The site considered here, on a cell division protein, posed a problem of mixed chemistry. Charged and nonpolar side chains lie side by side across its helices and loops, so a binder must cover hydrophobic surface while compensating any polar group that it takes out of water.

The target sequence was: MTTTELEAFFGTPNKAADFFGVSPEAFYQWRKRPGGLIPKGRAAEAEIRTKGKLVFRPELYNKISRSAA

The starting design, a 76-residue minibinder, was: SLEELERKLSELGREYLGFDEDDVRELKMMLRRGQYERVIAQFLSLHVYLKREDPEKAKEFLKKFEEIIEEAIKNN

In silico complex, binder last:
């Protein structure tokens, strides 16, 4: 689950940060992560709290090179 | 102790849930802020997805998670 997805879903970075109960600064730090992926626990929480409107995709968190083949 | 809880949950997250350094940092931050309910909810949420991929590994995870939580309660 990327910060880009969250910004599109919630409308602004600040609203996305409010959803998670974190500061905008914390959300900005998530943007800097590889691929803009938020921490796994946050992503899993978001799927459950949105009843599947946001989807946790575990495969995005694996840098397994086999899929590149 | 809180340090031991941090260490055990970090190891569990790395081994079973594929936690990277940022995931561990988030976990430690939540524990240090006393957000234990959120930590439990996140681990149990991730268990759901682990169970879909690898039911046997999910059973091992849940057993270890329960042991860590029981120990933390006993030492509270």
């Amino acid at each position: 689950m990327t910060t880009t997805e969250l910004e599109a879903f919630f409308g602004t970075p600040n609203k996305a940060a409010d959803f998670f109960g974190v500061s905008p600064e914390a959300f900005y730090q998530w943007r800097k992560r590889p691929g803009g992926l938020i921490p796994k626990g946050r992503a899993a929480e978001a799927e459950i709290r949105t009843k599947g409107k946001l989807v946790f995709r575990p495969e995005l968190y694996n840098k397994i090179s086999r899929s590149a083949a | 102790s809180l340090e031991e809880l941090e260490r055990k949950l970090s190891e569990l997250g790395r081994e079973y849930l594929g936690f990277d350094e940022d995931d561990v940092r988030e976990l430690k931050m939540m524990l240090r802020r006393g957000q234990y309910e959120r930590v439990i909810a996140q681990f149990l949420s991730l268990h759901v997805y682990l169970k879909r991929e690898d039911p046997e590994k999910a059973k091992e995870f849940l057993k270890k998670f329960e042991e860590i939580i029981e120990e933390a309660i006993k030492n509270n």

Every structure and binding outcome described below is a computed prediction, with no experimental measurement behind it. A script chose the replacements, and each variant was built from the running best and compared with it.

## Variant 1: position 14

R was changed to K at position 14, in the binder's first helix. The starting design could not be placed reliably on the target, so none of its residues had assignable contacts. With this replacement, the predicted association seemed to hold. The positive charge was conserved, and the placement remained uncertain.

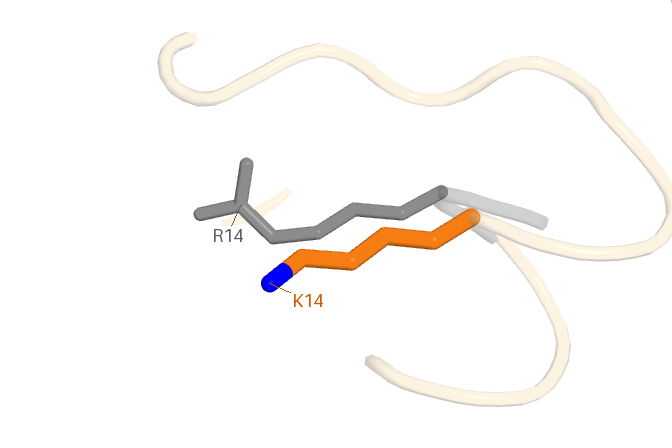
R to K at position 14, with the old side chain gray and the new one orange; target residues, blue in the close-ups, are too distant to appear here. Dashes in these pictures mark polar contacts in a single prediction; the text counts only contacts that most of the models share.

## Variant 2: positions 22 and 38

D to W at position 22, in the second helix, accompanied R to Y at position 38, in the third. Our calculations indicated that the pair was about neutral toward complex formation, and it was not kept. Binder W22 lay against target R33, while binder Y38 only grazed target F20, G21 and R42, perhaps too lightly to anchor the helix.

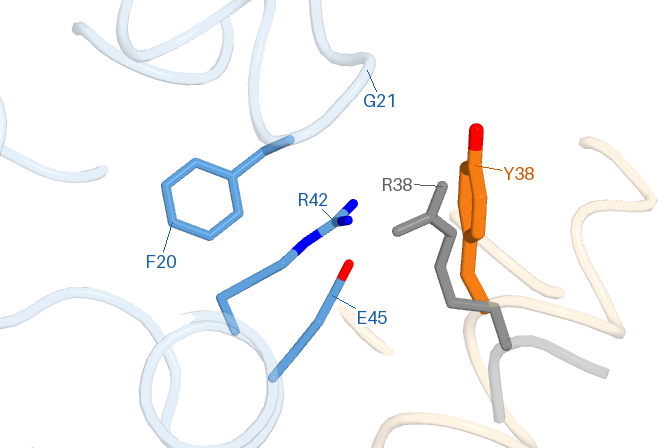
R to Y at position 38, with target F20, G21, R42 and E45.

## Variant 3: positions 19 and 53

F to W at loop position 19 was combined with E to A at position 53, in the third helix. The predicted effect on binding was negligible. Neither new residue made lasting contact with the target.

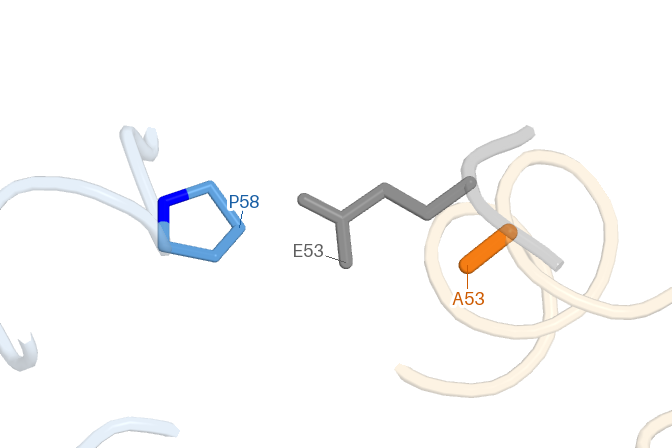
E to A at position 53, with target P58.

## Variant 4: positions 17 and 18

This variant carried L to E at position 17, ending the first helix, and G to Y at position 18, in the adjoining loop. It was predicted to be neither a stronger nor a weaker binder. Binder E17 brushed target K40, and binder Y18 formed a hydrogen bond with target G41, though one involving only their backbones.

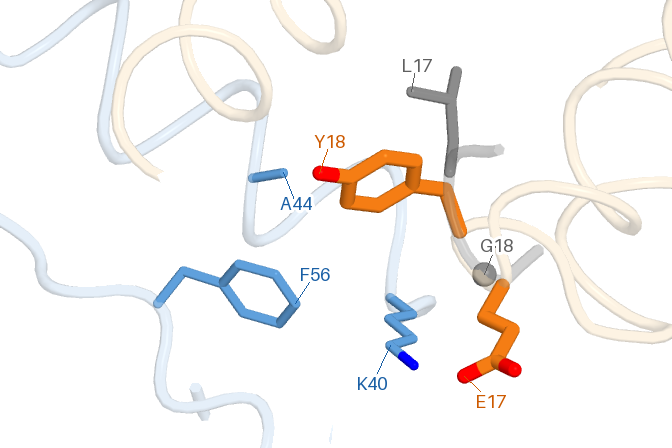
L to E at position 17 and G to Y at position 18, with the old binder superimposed on the new pose beside target K40, A44 and F56.

## Variant 5: positions 23 and 38

Here D to Y at position 23, in the second helix, was examined with R to N at position 38. Predicted binding was diminished. No reliable placement emerged, so contacts could not explain the loss.

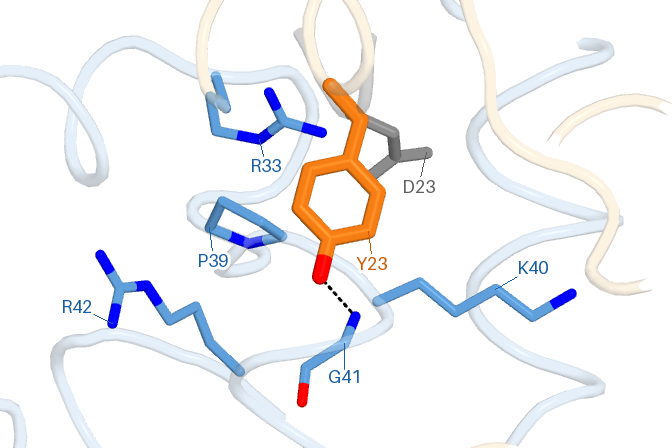
D to Y at position 23, with target R33, P39, K40, G41 and R42.

## Variant 6: positions 22 and 46

D to K at position 22 reversed a charge, and L to F at position 46 enlarged a side chain on the third helix. With both, the modelled association seemed to deteriorate. The complex remained ill defined, and neither replacement could be singled out.

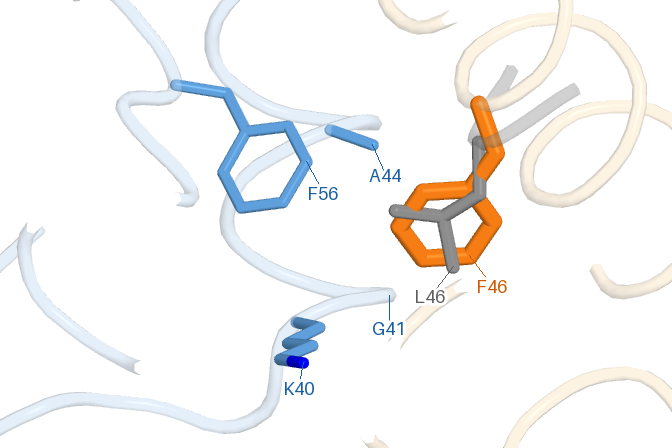
L to F at position 46, with target K40, G41, A44 and F56.

## Variant 7: position 29

M to V at position 29 put a shorter, branched residue in the second helix. The calculations indicated little change in complex formation. The placement was still unresolved, and the starting design remained the running best.

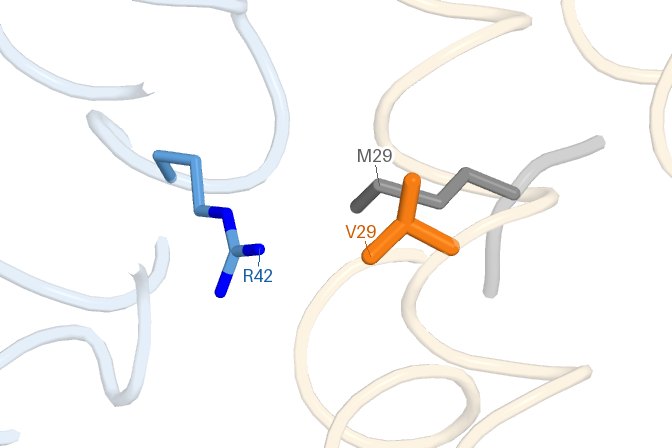
M to V at position 29, with target R42.

## Variant 8: position 38

R to M at position 38 was made alone, replacing an arginine with no defined partners. The predicted effect was strongly favorable, and this variant became the running best. Binder M38 rested against target E45, I48 and R49. Its flexible, nonpolar chain probably suited the isoleucine and the aliphatic stems of the charged residues, whereas arginine may have been repelled by target R49. Charge removal alone seemed insufficient, since tyrosine and asparagine had brought no gain, although each had come with a second replacement.

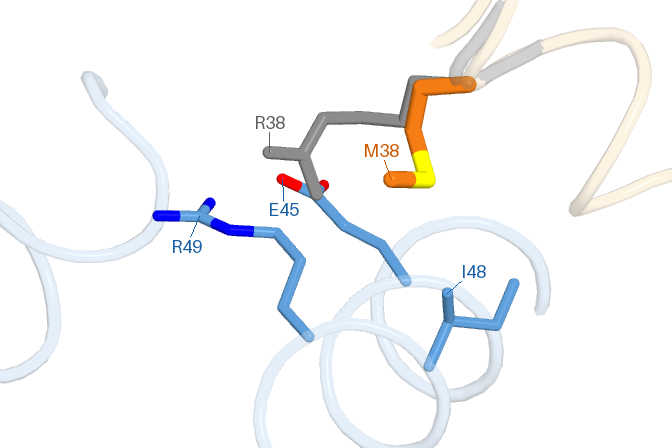
R to M at position 38, with the old binder superimposed on the new pose beside target E45, I48 and R49.

## Variant 9: position 42

Q to V at position 42, one helical turn further on, replaced a glutamine that touched target G41 and hydrogen-bonded to its backbone. The variant was computed to be the stronger binder and was carried forward. Binder V42 fitted against target G41, A44 and E45, suggesting that compact nonpolar packing over glycine and alanine outweighed the lost bond. Farther along, binder Y49 reached target I64, and binder E53 met target K63 and the backbone of I64, while binder L46 left target K40.

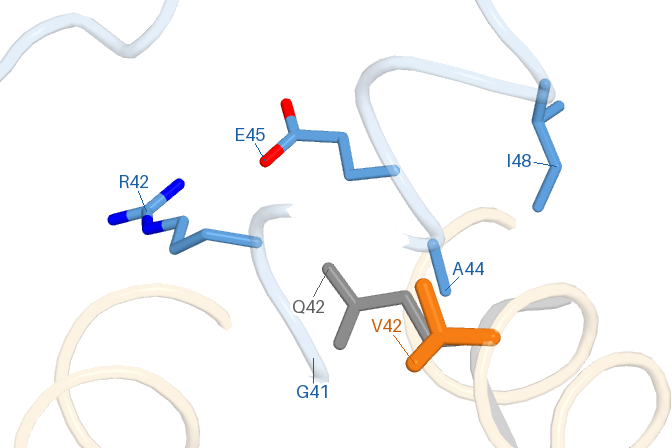
Q to V at position 42, with target G41, R42, A44, E45 and I48.

## Variant 10: positions 26 and 49

E to Q at position 26 was examined with Y to L at position 49. Binder E26, in the second helix, had contacted target W30 and P39 and formed a salt bridge with R42; binder Y49, in the third, had covered target F56, P58 and I64. Predicted binding was greatly diminished.

Binder Q26 hydrogen-bonded to target E45 and the backbone of G41 and R42, while binder L49 retained only target P58. Lost aromatic coverage and the missing salt bridge were both plausible causes, which this variant could not separate.

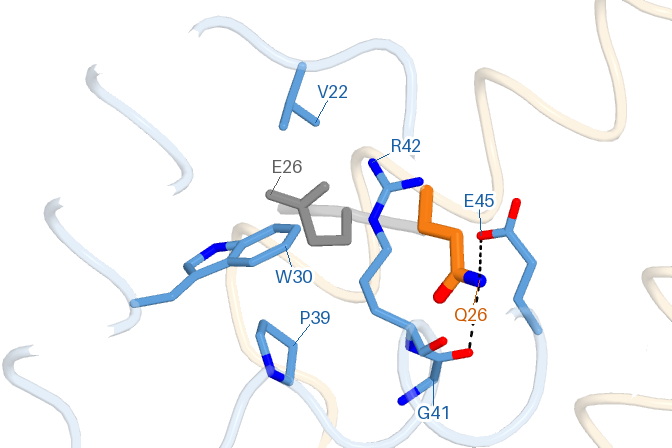
E to Q at position 26, with target W30, P39, G41, R42 and E45.

## Variant 11: position 15

E to G at position 15 removed a first-helix side chain that had no persistent target contact. The computed association seemed to hold. Binder G15 only skimmed target S67 and A68, consistent with a peripheral position.

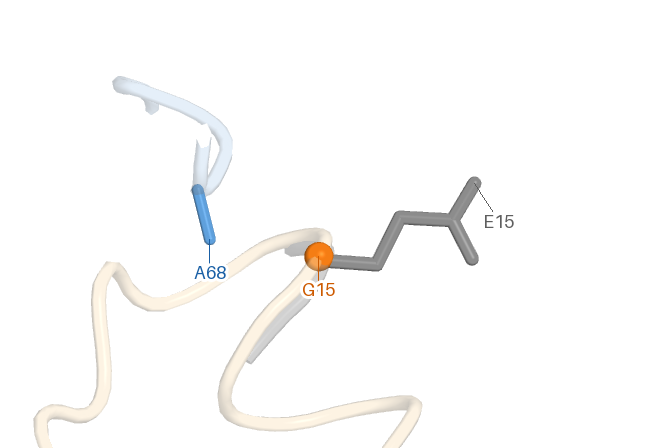
E to G at position 15, with target A68.

## Variant 12: position 26

E to Y at position 26 replaced the glutamate lying against target W30, P39 and R42. Our calculations indicated a roughly neutral effect on complex formation, and glutamate was retained. The binder shifted, with its Y26 meeting target G41 and R42 and hydrogen-bonding to E45, and its D23 engaging target K40 and G41. These contacts may have offset the lost salt bridge, which was apparently not indispensable.

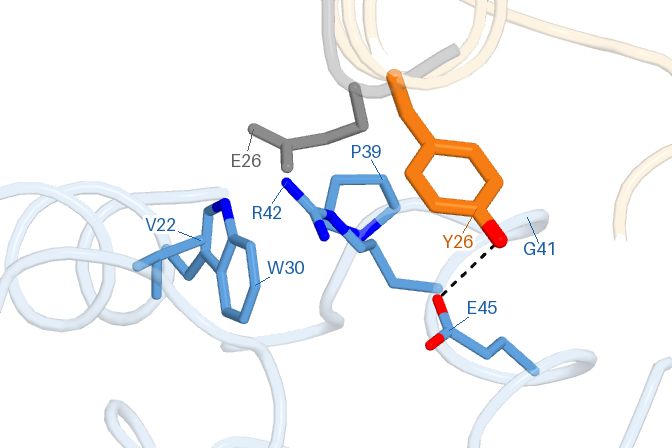
E to Y at position 26, with target W30, P39, G41, R42 and E45.

## Variant 13: positions 42 and 72

V to T at position 42 accompanied A to V at position 72. Binder V42 had covered target G41, A44 and E45, whereas binder A72, in the fourth helix, had no stable target partner. The predicted effect was unfavorable. Binder T42 lost target G41, binder E53 lost target I64, and binder V72 stayed out of contact. A hydroxyl in place of a methyl group may have been costly to bury, although an indirect effect of position 72 could not be excluded.

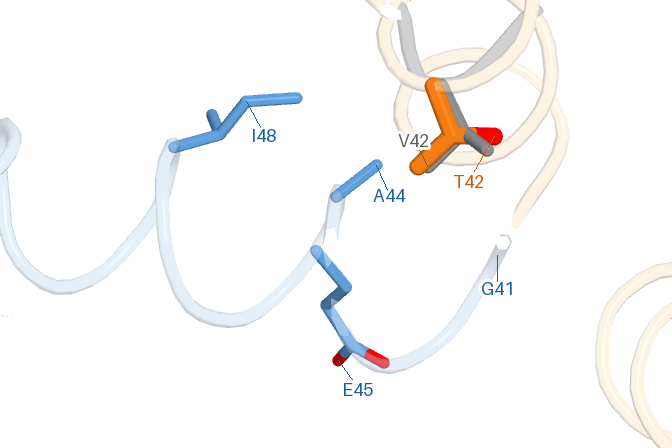
V to T at position 42, with target G41, A44, E45 and I48.

## Variant 14: positions 2 and 69

L to N at position 2 and I to M at position 69 altered residues in the first and fourth helices, neither in sustained contact with the target. The variant was predicted to be the stronger binder and became the running best. The new residues also stayed off the interface, while binder F19 lost target K40 and binder L50 lost target S65. The contacts did not explain the gain.

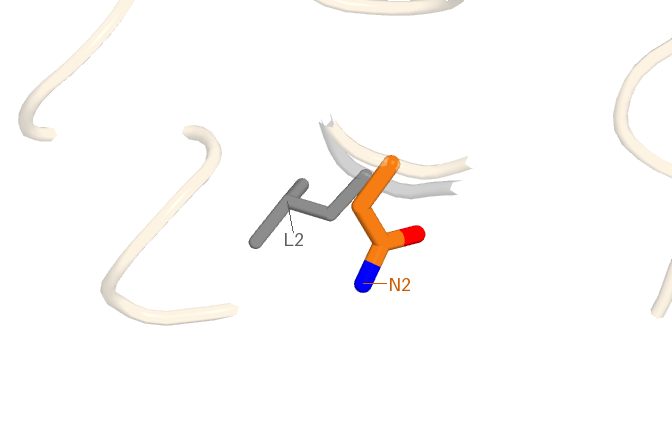
L to N at position 2, with no target residue near enough to be drawn.

## Variant 15: position 26

Here E to D at position 26 shortened the acidic side chain that spanned target W30, P39 and R42. Modelled binding was diminished. Binder D26 kept the salt bridge to target R42 but no longer reached W30 or P39, and binder G18 lost its backbone hydrogen bond to target K40. Given that tyrosine had been tolerated, reach and packing probably mattered more here than charge alone.

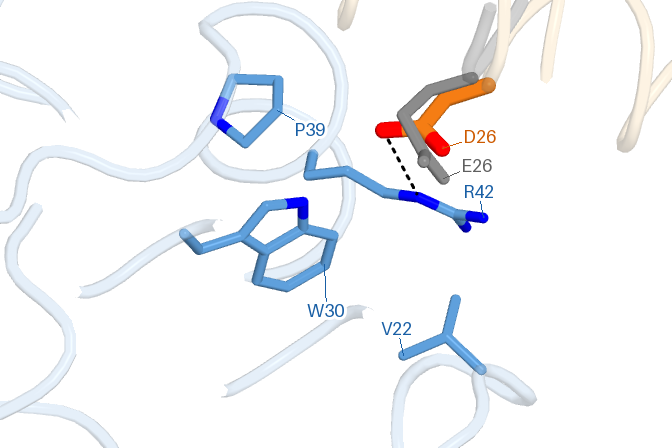
E to D at position 26, with target V22, W30, P39 and R42.

## Variant 16: position 33

R to M at position 33, in the second helix, replaced an arginine that hydrogen-bonded to the backbone of target G21 but lay near the like charge of target R42. The predicted association seemed to hold, and the running best was unchanged. Binder M33 had no lasting target contact, so relief of repulsion may have balanced the lost bond.

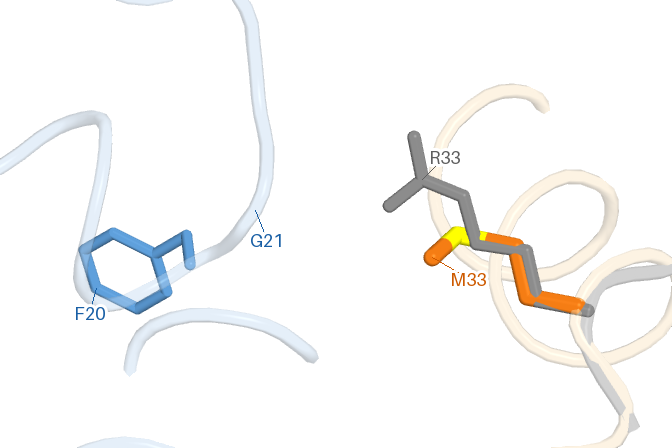
R to M at binder position 33, with target F20 and G21.

## Variant 17: position 46

L to V at position 46 shortened a side chain that bridged target A44, F56 and I64. Our calculations indicated that this disfavored complex formation. Binder V46 reached only target F56, and hydrogen bonds were lost from binder Y49 to target E47 and from binder E53 to target I64. Valine was probably too short to fill this hydrophobic patch. The larger phenylalanine had not helped in an earlier paired replacement, so shape may also have mattered.

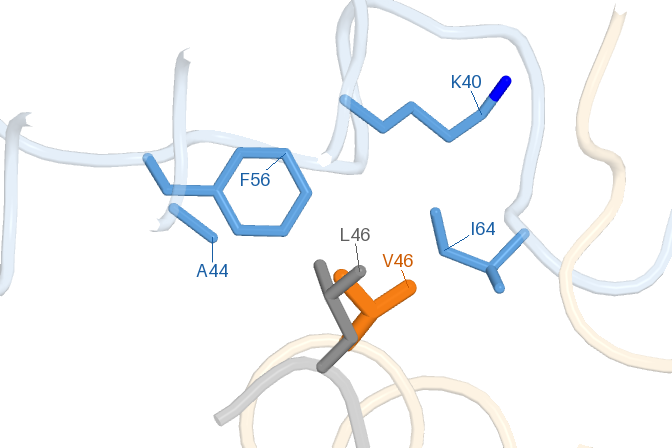
L to V at position 46, with target K40, A44, F56 and I64.

## The resulting design and its interface

The overall best was variant 14, predicted to bind far better than the starting design, through a confidently modelled interface. It carried L to N at position 2, R to M at position 38, Q to V at position 42 and I to M at position 69.

Its sequence was: SNEELERKLSELGREYLGFDEDDVRELKMMLRRGQYEMVIAVFLSLHVYLKREDPEKAKEFLKKFEEIMEEAIKNN

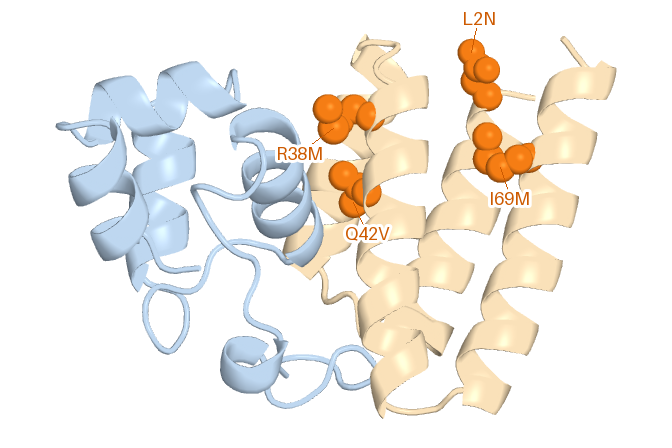
The final complex, with the target pale blue, the binder pale orange and the side chains that differ from the start shown as orange spheres.

The predictions favored a nonpolar face on the binder's third helix: flexible methionine at position 38 against target E45, I48 and R49, compact valine at 42 over target G41 and A44, and leucine at 46 reaching target F56 and I64. Binder Y49 extended this face and hydrogen-bonded to target E47, and binder E53 held the backbone of target I64 and S65, though neither was tested alone.

A more polar region completed the modelled interface. Binder L17, G18 and D23 hydrogen-bonded to target K40, and acidic binder D20 and D22 paired with target R33. Position 26 favored a side chain with reach, either glutamate spanning target W30, P39 and R42 or tyrosine in a shifted pose.

The predictions argued against arginine at position 38, glutamine at 42, and shortening the side chains at 26 or 46. More tentatively, because the evidence came from paired replacements, they also disfavored threonine at 42 and loss of the aromatic ring at 49.